Researcher: The target is a 2Fe-2S ferredoxin from Roseobacteraceae: MPLIKFVEADGKETEAEVSVGGTVMQAAIDVGVAGIIAECGGSCACGTCHCYIDAPWREKLTPARDNEVGMLEFVIDPATESRLSCQLTVDESMDGMIVRVPDTQT

The starting antibody Fv, numbered sequentially along its heavy (HC) and light (LC) chains, is: VH: QITLKESGPTLVKPTQTLTLTCTFSGFSLSDDMIVISWIRQPPGKALEWLASILSEKLKVNNPSLKSRLTVTKDTSKNQVVLTMTNMDPVDTATYYCARRELDEDPPIPDHIWGQGTLVTVSS VL: DIQMTQSPSSLSTSVGDRVTITCRASTDIYYYAAWYQQKPGKAPKLLIYAADNLESGVASRFSGSGSGTDFTFTISSLQPEDVATYFCQQYFVAPRTFGQGTKLEIK

The two are predicted to dock like this:
Amino acid sequence: MPLIKFVEADGKETEAEVSVGGTVMQAAIDVGVAGIIAECGGSCACGTCHCYIDAPWREKLTPARDNEVGMLEFVIDPATESRLSCQLTVDESMDGMIVRVPDTQT
Amino acid sequence: QITLKESGPTLVKPTQTLTLTCTFSGFSLSDDMIVISWIRQPPGKALEWLASILSEKLKVNNPSLKSRLTVTKDTSKNQVVLTMTNMDPVDTATYYCARRELDEDPPIPDHIWGQGTLVTVSS
Amino acid sequence: DIQMTQSPSSLSTSVGDRVTITCRASTDIYYYAAWYQQKPGKAPKLLIYAADNLESGVASRFSGSGSGTDFTFTISSLQPEDVATYFCQQYFVAPRTFGQGTKLEIK
Repeated sequence: MPLIKFVEADGKETEAEVSVGGTVMQAAIDVGVAGIIAECGGSCACGTCHCYIDAPWREKLTPARDNEVGMLEFVIDPATESRLSCQLTVDESMDGMIVRVPDTQT
Repeated sequence: QITLKESGPTLVKPTQTLTLTCTFSGFSLSDDMIVISWIRQPPGKALEWLASILSEKLKVNNPSLKSRLTVTKDTSKNQVVLTMTNMDPVDTATYYCARRELDEDPPIPDHIWGQGTLVTVSS
Repeated sequence: DIQMTQSPSSLSTSVGDRVTITCRASTDIYYYAAWYQQKPGKAPKLLIYAADNLESGVASRFSGSGSGTDFTFTISSLQPEDVATYFCQQYFVAPRTFGQGTKLEIK
């Protein structure tokens, strides 16, 4: 199972094993990452699952599309590396991927 | 046919607050996939995005103007309102409202625009 | 903020000529570039979005290309009605930002 590493703003690191086909958001919730709130439960209707994916991982991801692109306009502290964790479906290539958690979602 | 129309004062004195209204026809503002943006253009200069609103909980202001801008949505009147405080002569511009659909693939920027309204800020 | 640098700032050419305008983003914006046409006293009109998608009702002589940081807008054969100012825009990350414009004239 791919291993995802969450890095919170204070430097706390939490690892999660995620079944292929699961989401990064659900992995964060399952292991208790405080900075991923997911108010809408992953329906891409809020910005509270906002995260950052840096190089080299960012280049491996399918680019944001549809509601995600539009919703990313409304997140707190948007950046070019911003993604919605509910839209990141885990595959084998993501083993070891680092997910930075923003300071605040609200 | 979808239309947007900006309305409000055309002359404002420095330090005053500007209130502009965007009124829509041909669609319902209660559709949760409609984004309304405010964009301005000083005479002879580039367009500047000011703010966007999807809902009262999902709205964003340009950081360079953040505390001066308030955007609100009134679905019963089919209106979006921009309030801009502490106007200065450099804020003289044509102000546009524009619309896009959030769920387009590929994503689309603002593609339906109002005619614009010139606001002059002068002593 | 992502800066959009447009070139040239003005262009004068003949009816029937191929017109090329470029836009460079200060950081990778993937495909989230758009091109607008604006005539005096009128609102901007979207021509191209997502780098190379033609907006509905826009003439096929207009096209766009590019990805990442470098984007190109082309008019394959300039028509008299194409006299306008053209702007690029990035819409990848807020604040959405526009190029300074290219004023297109006919000799």

Modeller: Every structure and change in binding here is predicted, not measured.

Researcher: What does HC P107Y do in CDR-H3?

Modeller: It is predicted to bind far better and becomes the baseline. Proline rests against target V69; tyrosine instead meets target D66 and G70, with a backbone hydrogen bond to D66, while LC F92 picks up V69. Removing proline's rigid ring may let the loop settle more favorably.

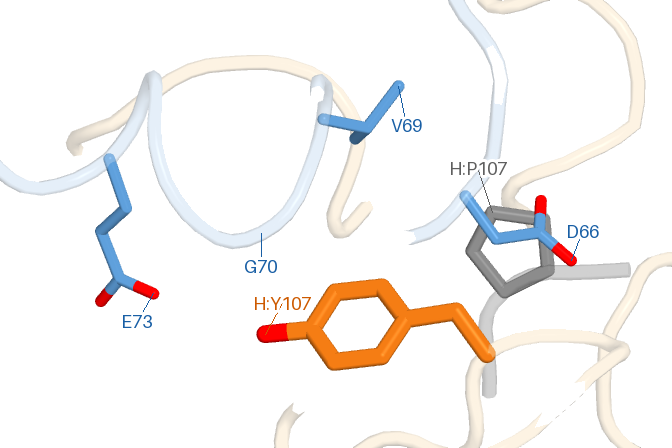
HC P107Y, with the old side chain gray, the new one orange, and target D66, V69, G70 and E73 blue. The close-ups each come from a single predicted structure, whose polar contacts are dashed; the text goes by what most predictions agree on, which may be fewer bonds.

Researcher: And LC V93L, in CDR-L3?

Modeller: The substitution is predicted to be neutral, so valine stays. Both side chains cover target P78, A79 and T80, so the larger one reaches nothing new, and LC F92 loses touch with T80.

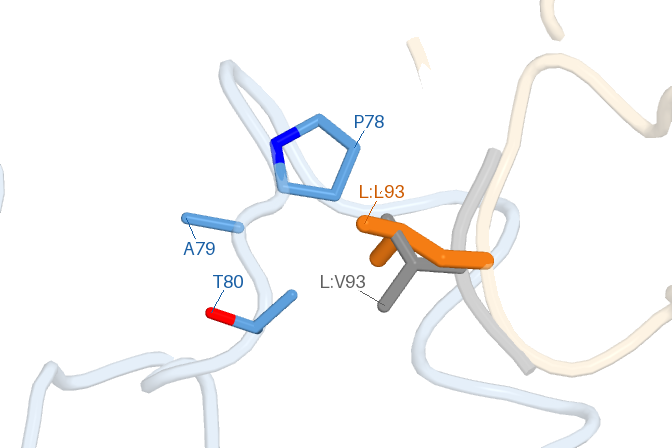
LC V93L beside target P78, A79 and T80.

Researcher: What about its neighbor, LC F92H?

Modeller: That is a predicted loss, and phenylalanine remains. Histidine keeps the contact with target T80 but gives up target V69, suggesting that the larger, nonpolar ring spans them better.

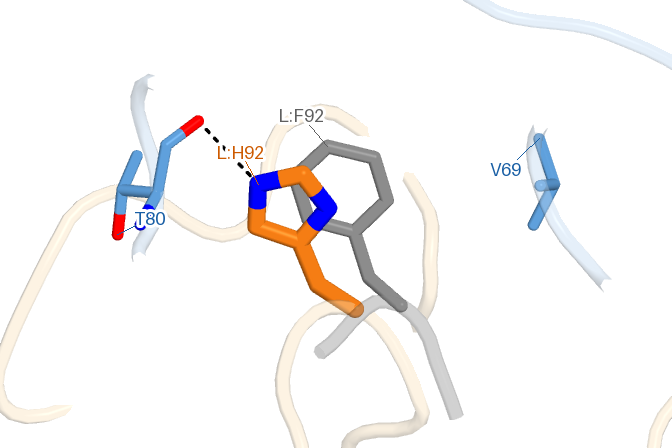
LC F92H with target V69 and T80.

Researcher: How does HC L58I fare in CDR-H2?

Modeller: Predicted binding is about the same, and leucine stays. Isoleucine retains target F74 but loses M71, while HC Y107 gains a hydrogen bond to target E73.

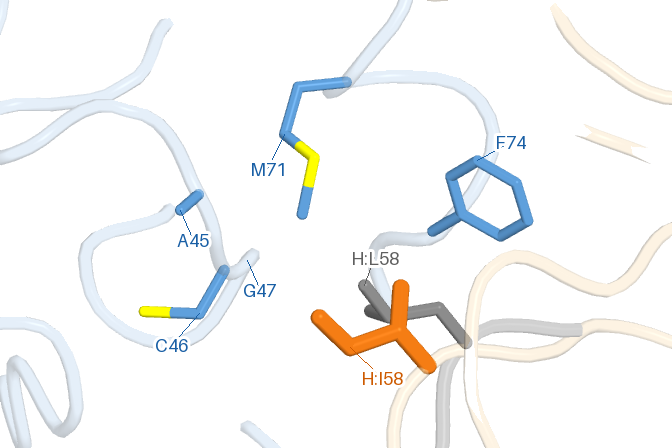
HC L58I near target C46, M71 and F74.

Researcher: What happens with HC Y107D?

Modeller: This variant is predicted to bind more weakly, so tyrosine stays. Aspartate still meets target D66 but loses the backbone hydrogen bond and the contact with target G70. Placing one carboxylate beside another probably costs something too.

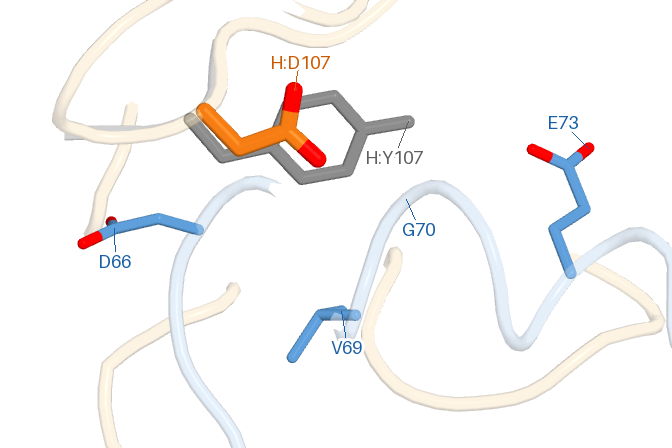
HC Y107D with target D66, V69, G70 and E73.

Researcher: And the same side chain at 58, HC L58D?

Modeller: It is predicted to be neutral and is not kept. Like isoleucine, aspartate holds target F74 and lets go of M71. Apparently neither the M71 contact nor a nonpolar side chain is essential here.

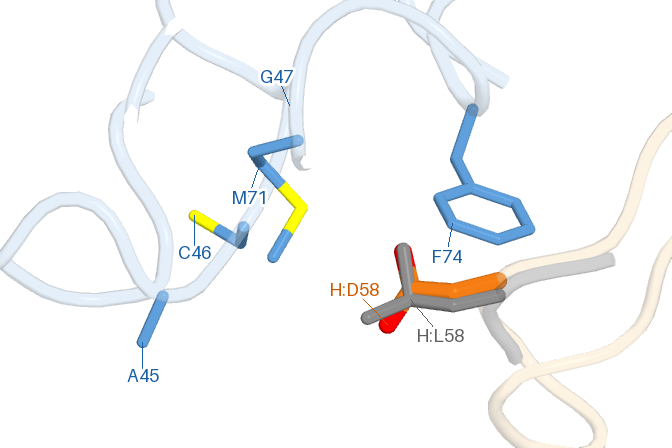
HC L58D beside target C46, M71 and F74.

Researcher: What does HC I53M do, also in CDR-H2?

Modeller: Predicted binding hardly moves, leaving the baseline as it is. Either residue only grazes target F74, so a change of shape probably has little to act on.

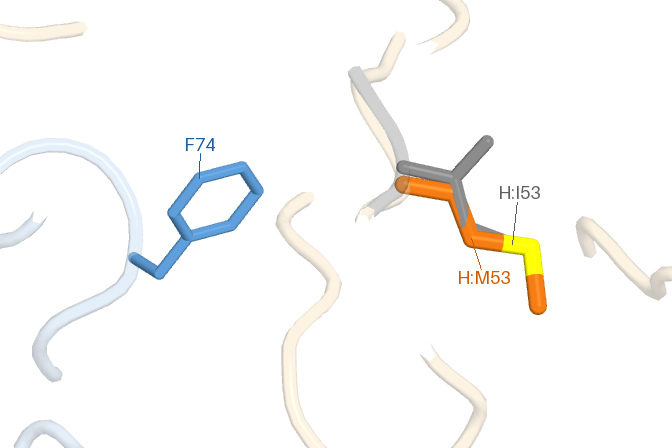
HC I53M and target F74.

Researcher: How about HC S52D, next door?

Modeller: It is predicted to be deleterious, and serine is retained. Serine hydrogen-bonds to target E73 and touches target F74. Aspartate contacts both but replaces that bond with a negative charge close to E73, which likely repels it.

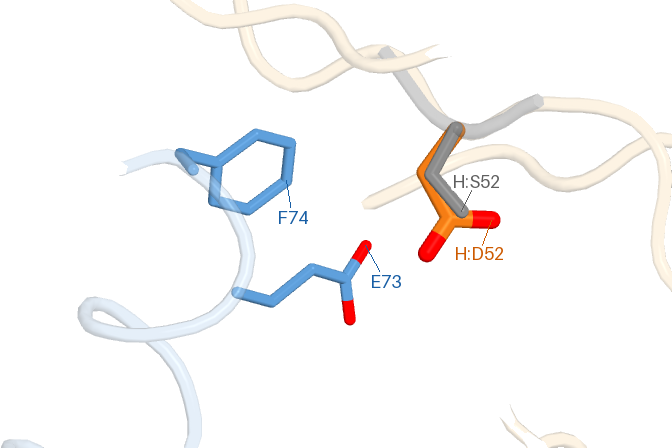
HC S52D with target E73 and F74.

Researcher: Back in CDR-H3, what about HC Y107S?

Modeller: It is predicted to bind more tightly and becomes the baseline. Serine still touches target D66, though the backbone hydrogen bond and the target G70 contact disappear. Meanwhile HC P106 gains target D66 and N67, and LC Y31 also reaches D66. Tyrosine's ring and that bond thus seem dispensable; a small, uncharged residue without proline's constraint may let its neighbors approach.

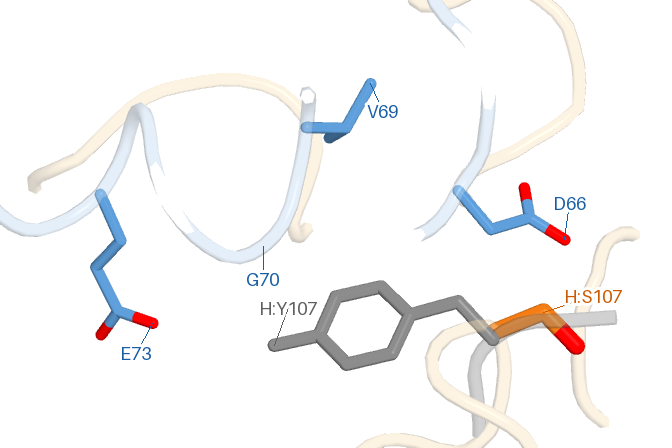
HC Y107S near target D66, V69, G70 and E73.

Researcher: What comes of LC A94T, in CDR-L3?

Modeller: A predicted loss, so alanine stays. Alanine lies at the fringe of target E73 and P78, whereas threonine sits against E73. The contacts alone don't explain the loss, though the branched side chain might crowd that glutamate.

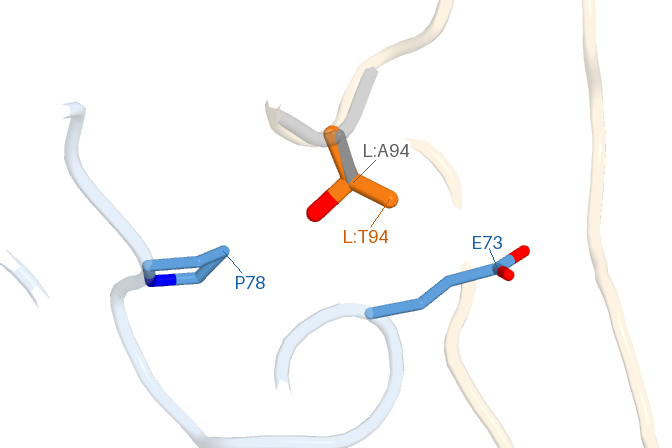
LC A94T beside target E73 and P78.

Researcher: And HC K59Q, in CDR-H2?

Modeller: No real change in binding is predicted, and lysine remains. Both residues merely brush target F74, and the positive charge appears to contribute little.

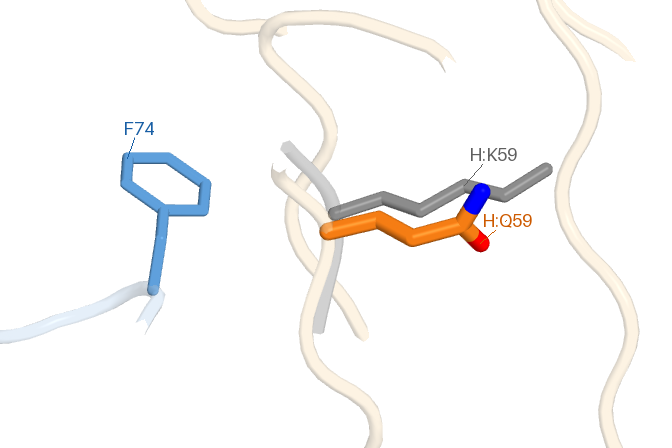
HC K59Q with target F74.

Researcher: What does LC Y32E do in CDR-L1?

Modeller: It is predicted to bind far worse and is dropped. In the baseline, tyrosine hydrogen-bonds to target D66 and lies against both D66 and V69. The variant cannot be placed reliably on the target, so its contacts are unknown. Losing the ring and bringing an acid toward D66 are plausible causes.

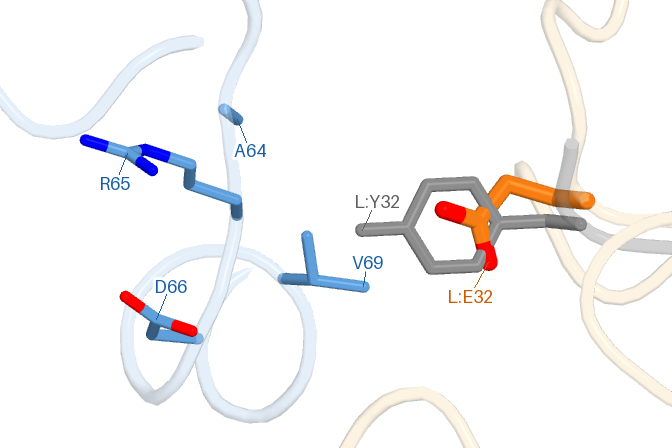
LC Y32E with target A64, R65, D66 and V69.

Researcher: And LC Y32F?

Modeller: That is predicted to bind worse, though less drastically, so tyrosine stays. Phenylalanine preserves the contacts with target D66 and V69 but cannot make the hydrogen bond. This points to a contribution from the hydroxyl itself.

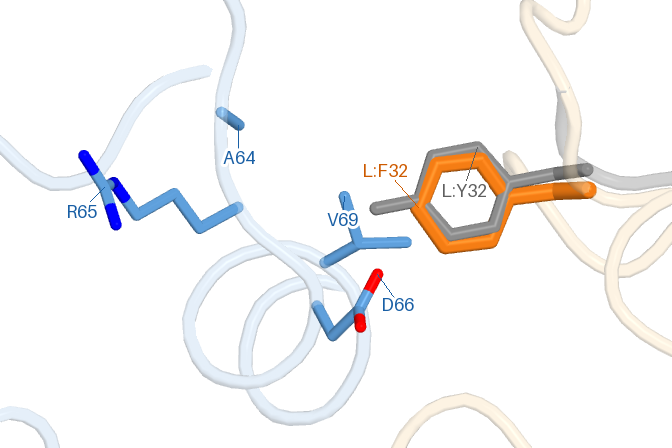
LC Y32F near target A64, R65, D66 and V69.

Researcher: How does HC L58M compare with the baseline?

Modeller: It is predicted to be neutral, and leucine again remains. Methionine adds target C46 to M71 and F74. HC L54 also gains M71, while HC L102 loses target G70, so contacts shift without a clear benefit.

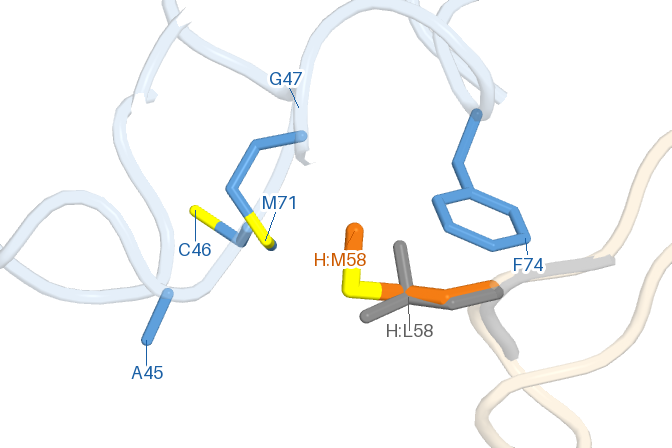
HC L58M with target C46, M71 and F74.

Researcher: What about HC V60A, in CDR-H2?

Modeller: It gives a predicted gain and becomes the baseline. Alanine touches target E73 and F74 just as valine does, and HC L58 now reaches target C46. Less bulk may let the loop seat more comfortably. The C46 contact is a doubtful explanation by itself, since HC L58M makes it too without benefit.

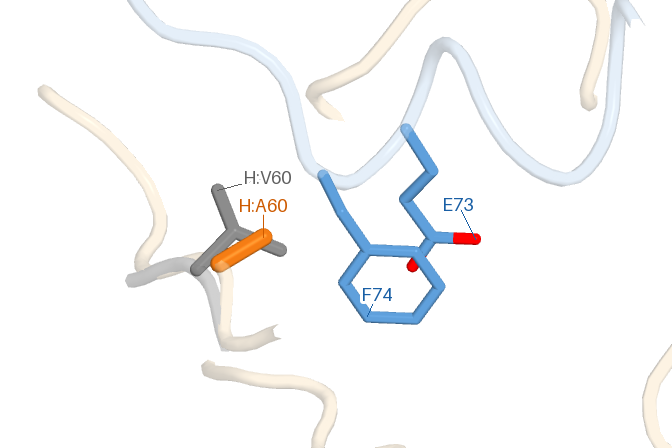
HC V60A beside target E73 and F74.

Researcher: Which design is best overall?

Modeller: HC V60A/P107S, with LC unchanged, is predicted to bind far better than the start and has a confidently modelled interface. Its sequence is: VH: QITLKESGPTLVKPTQTLTLTCTFSGFSLSDDMIVISWIRQPPGKALEWLASILSEKLKANNPSLKSRLTVTKDTSKNQVVLTMTNMDPVDTATYYCARRELDEDPSIPDHIWGQGTLVTVSS VL: DIQMTQSPSSLSTSVGDRVTITCRASTDIYYYAAWYQQKPGKAPKLLIYAADNLESGVASRFSGSGSGTDFTFTISSLQPEDVATYFCQQYFVAPRTFGQGTKLEIK

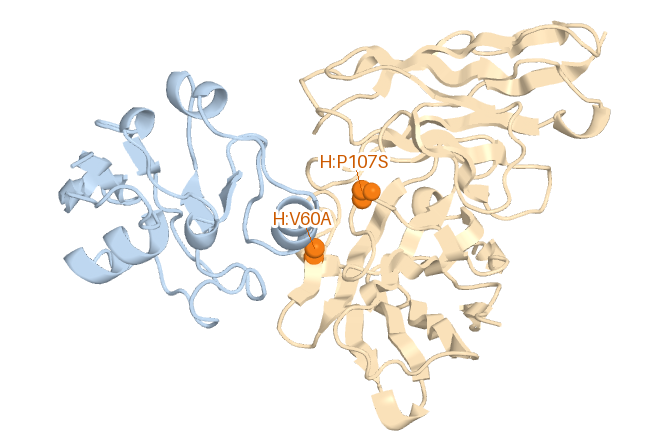
The whole final complex, with the target pale blue, the binder pale orange and the HC V60A/P107S side chains as orange spheres.

Researcher: What does this target want from a binder?

Modeller: The predictions favor hydrogen-bond donors and positive charge at the target's acidic helical residues. Target E73 forms salt bridges with HC R100 and LC R96, neither varied here, and accepts a hydrogen bond from HC S52. Target D66 takes hydrogen bonds from LC Y31 and Y32, and at 32 tyrosine is preferred over phenylalanine.

Nonpolar contacts complete the site: HC V35, L54, L58 and A60 surround target F74, LC F92 spans target V69 and T80, and LC V93 covers target P78 to T80. Small residues are favored at HC 107 (serine), HC 60 and LC 94 (both alanine), while HC 53, 58 and 59 and LC 93 tolerate the substitutions tried.

The predictions argue against proline at HC 107, histidine at LC 92, and new acidic side chains near target D66 or E73, as at HC 52, HC 107 and LC 32.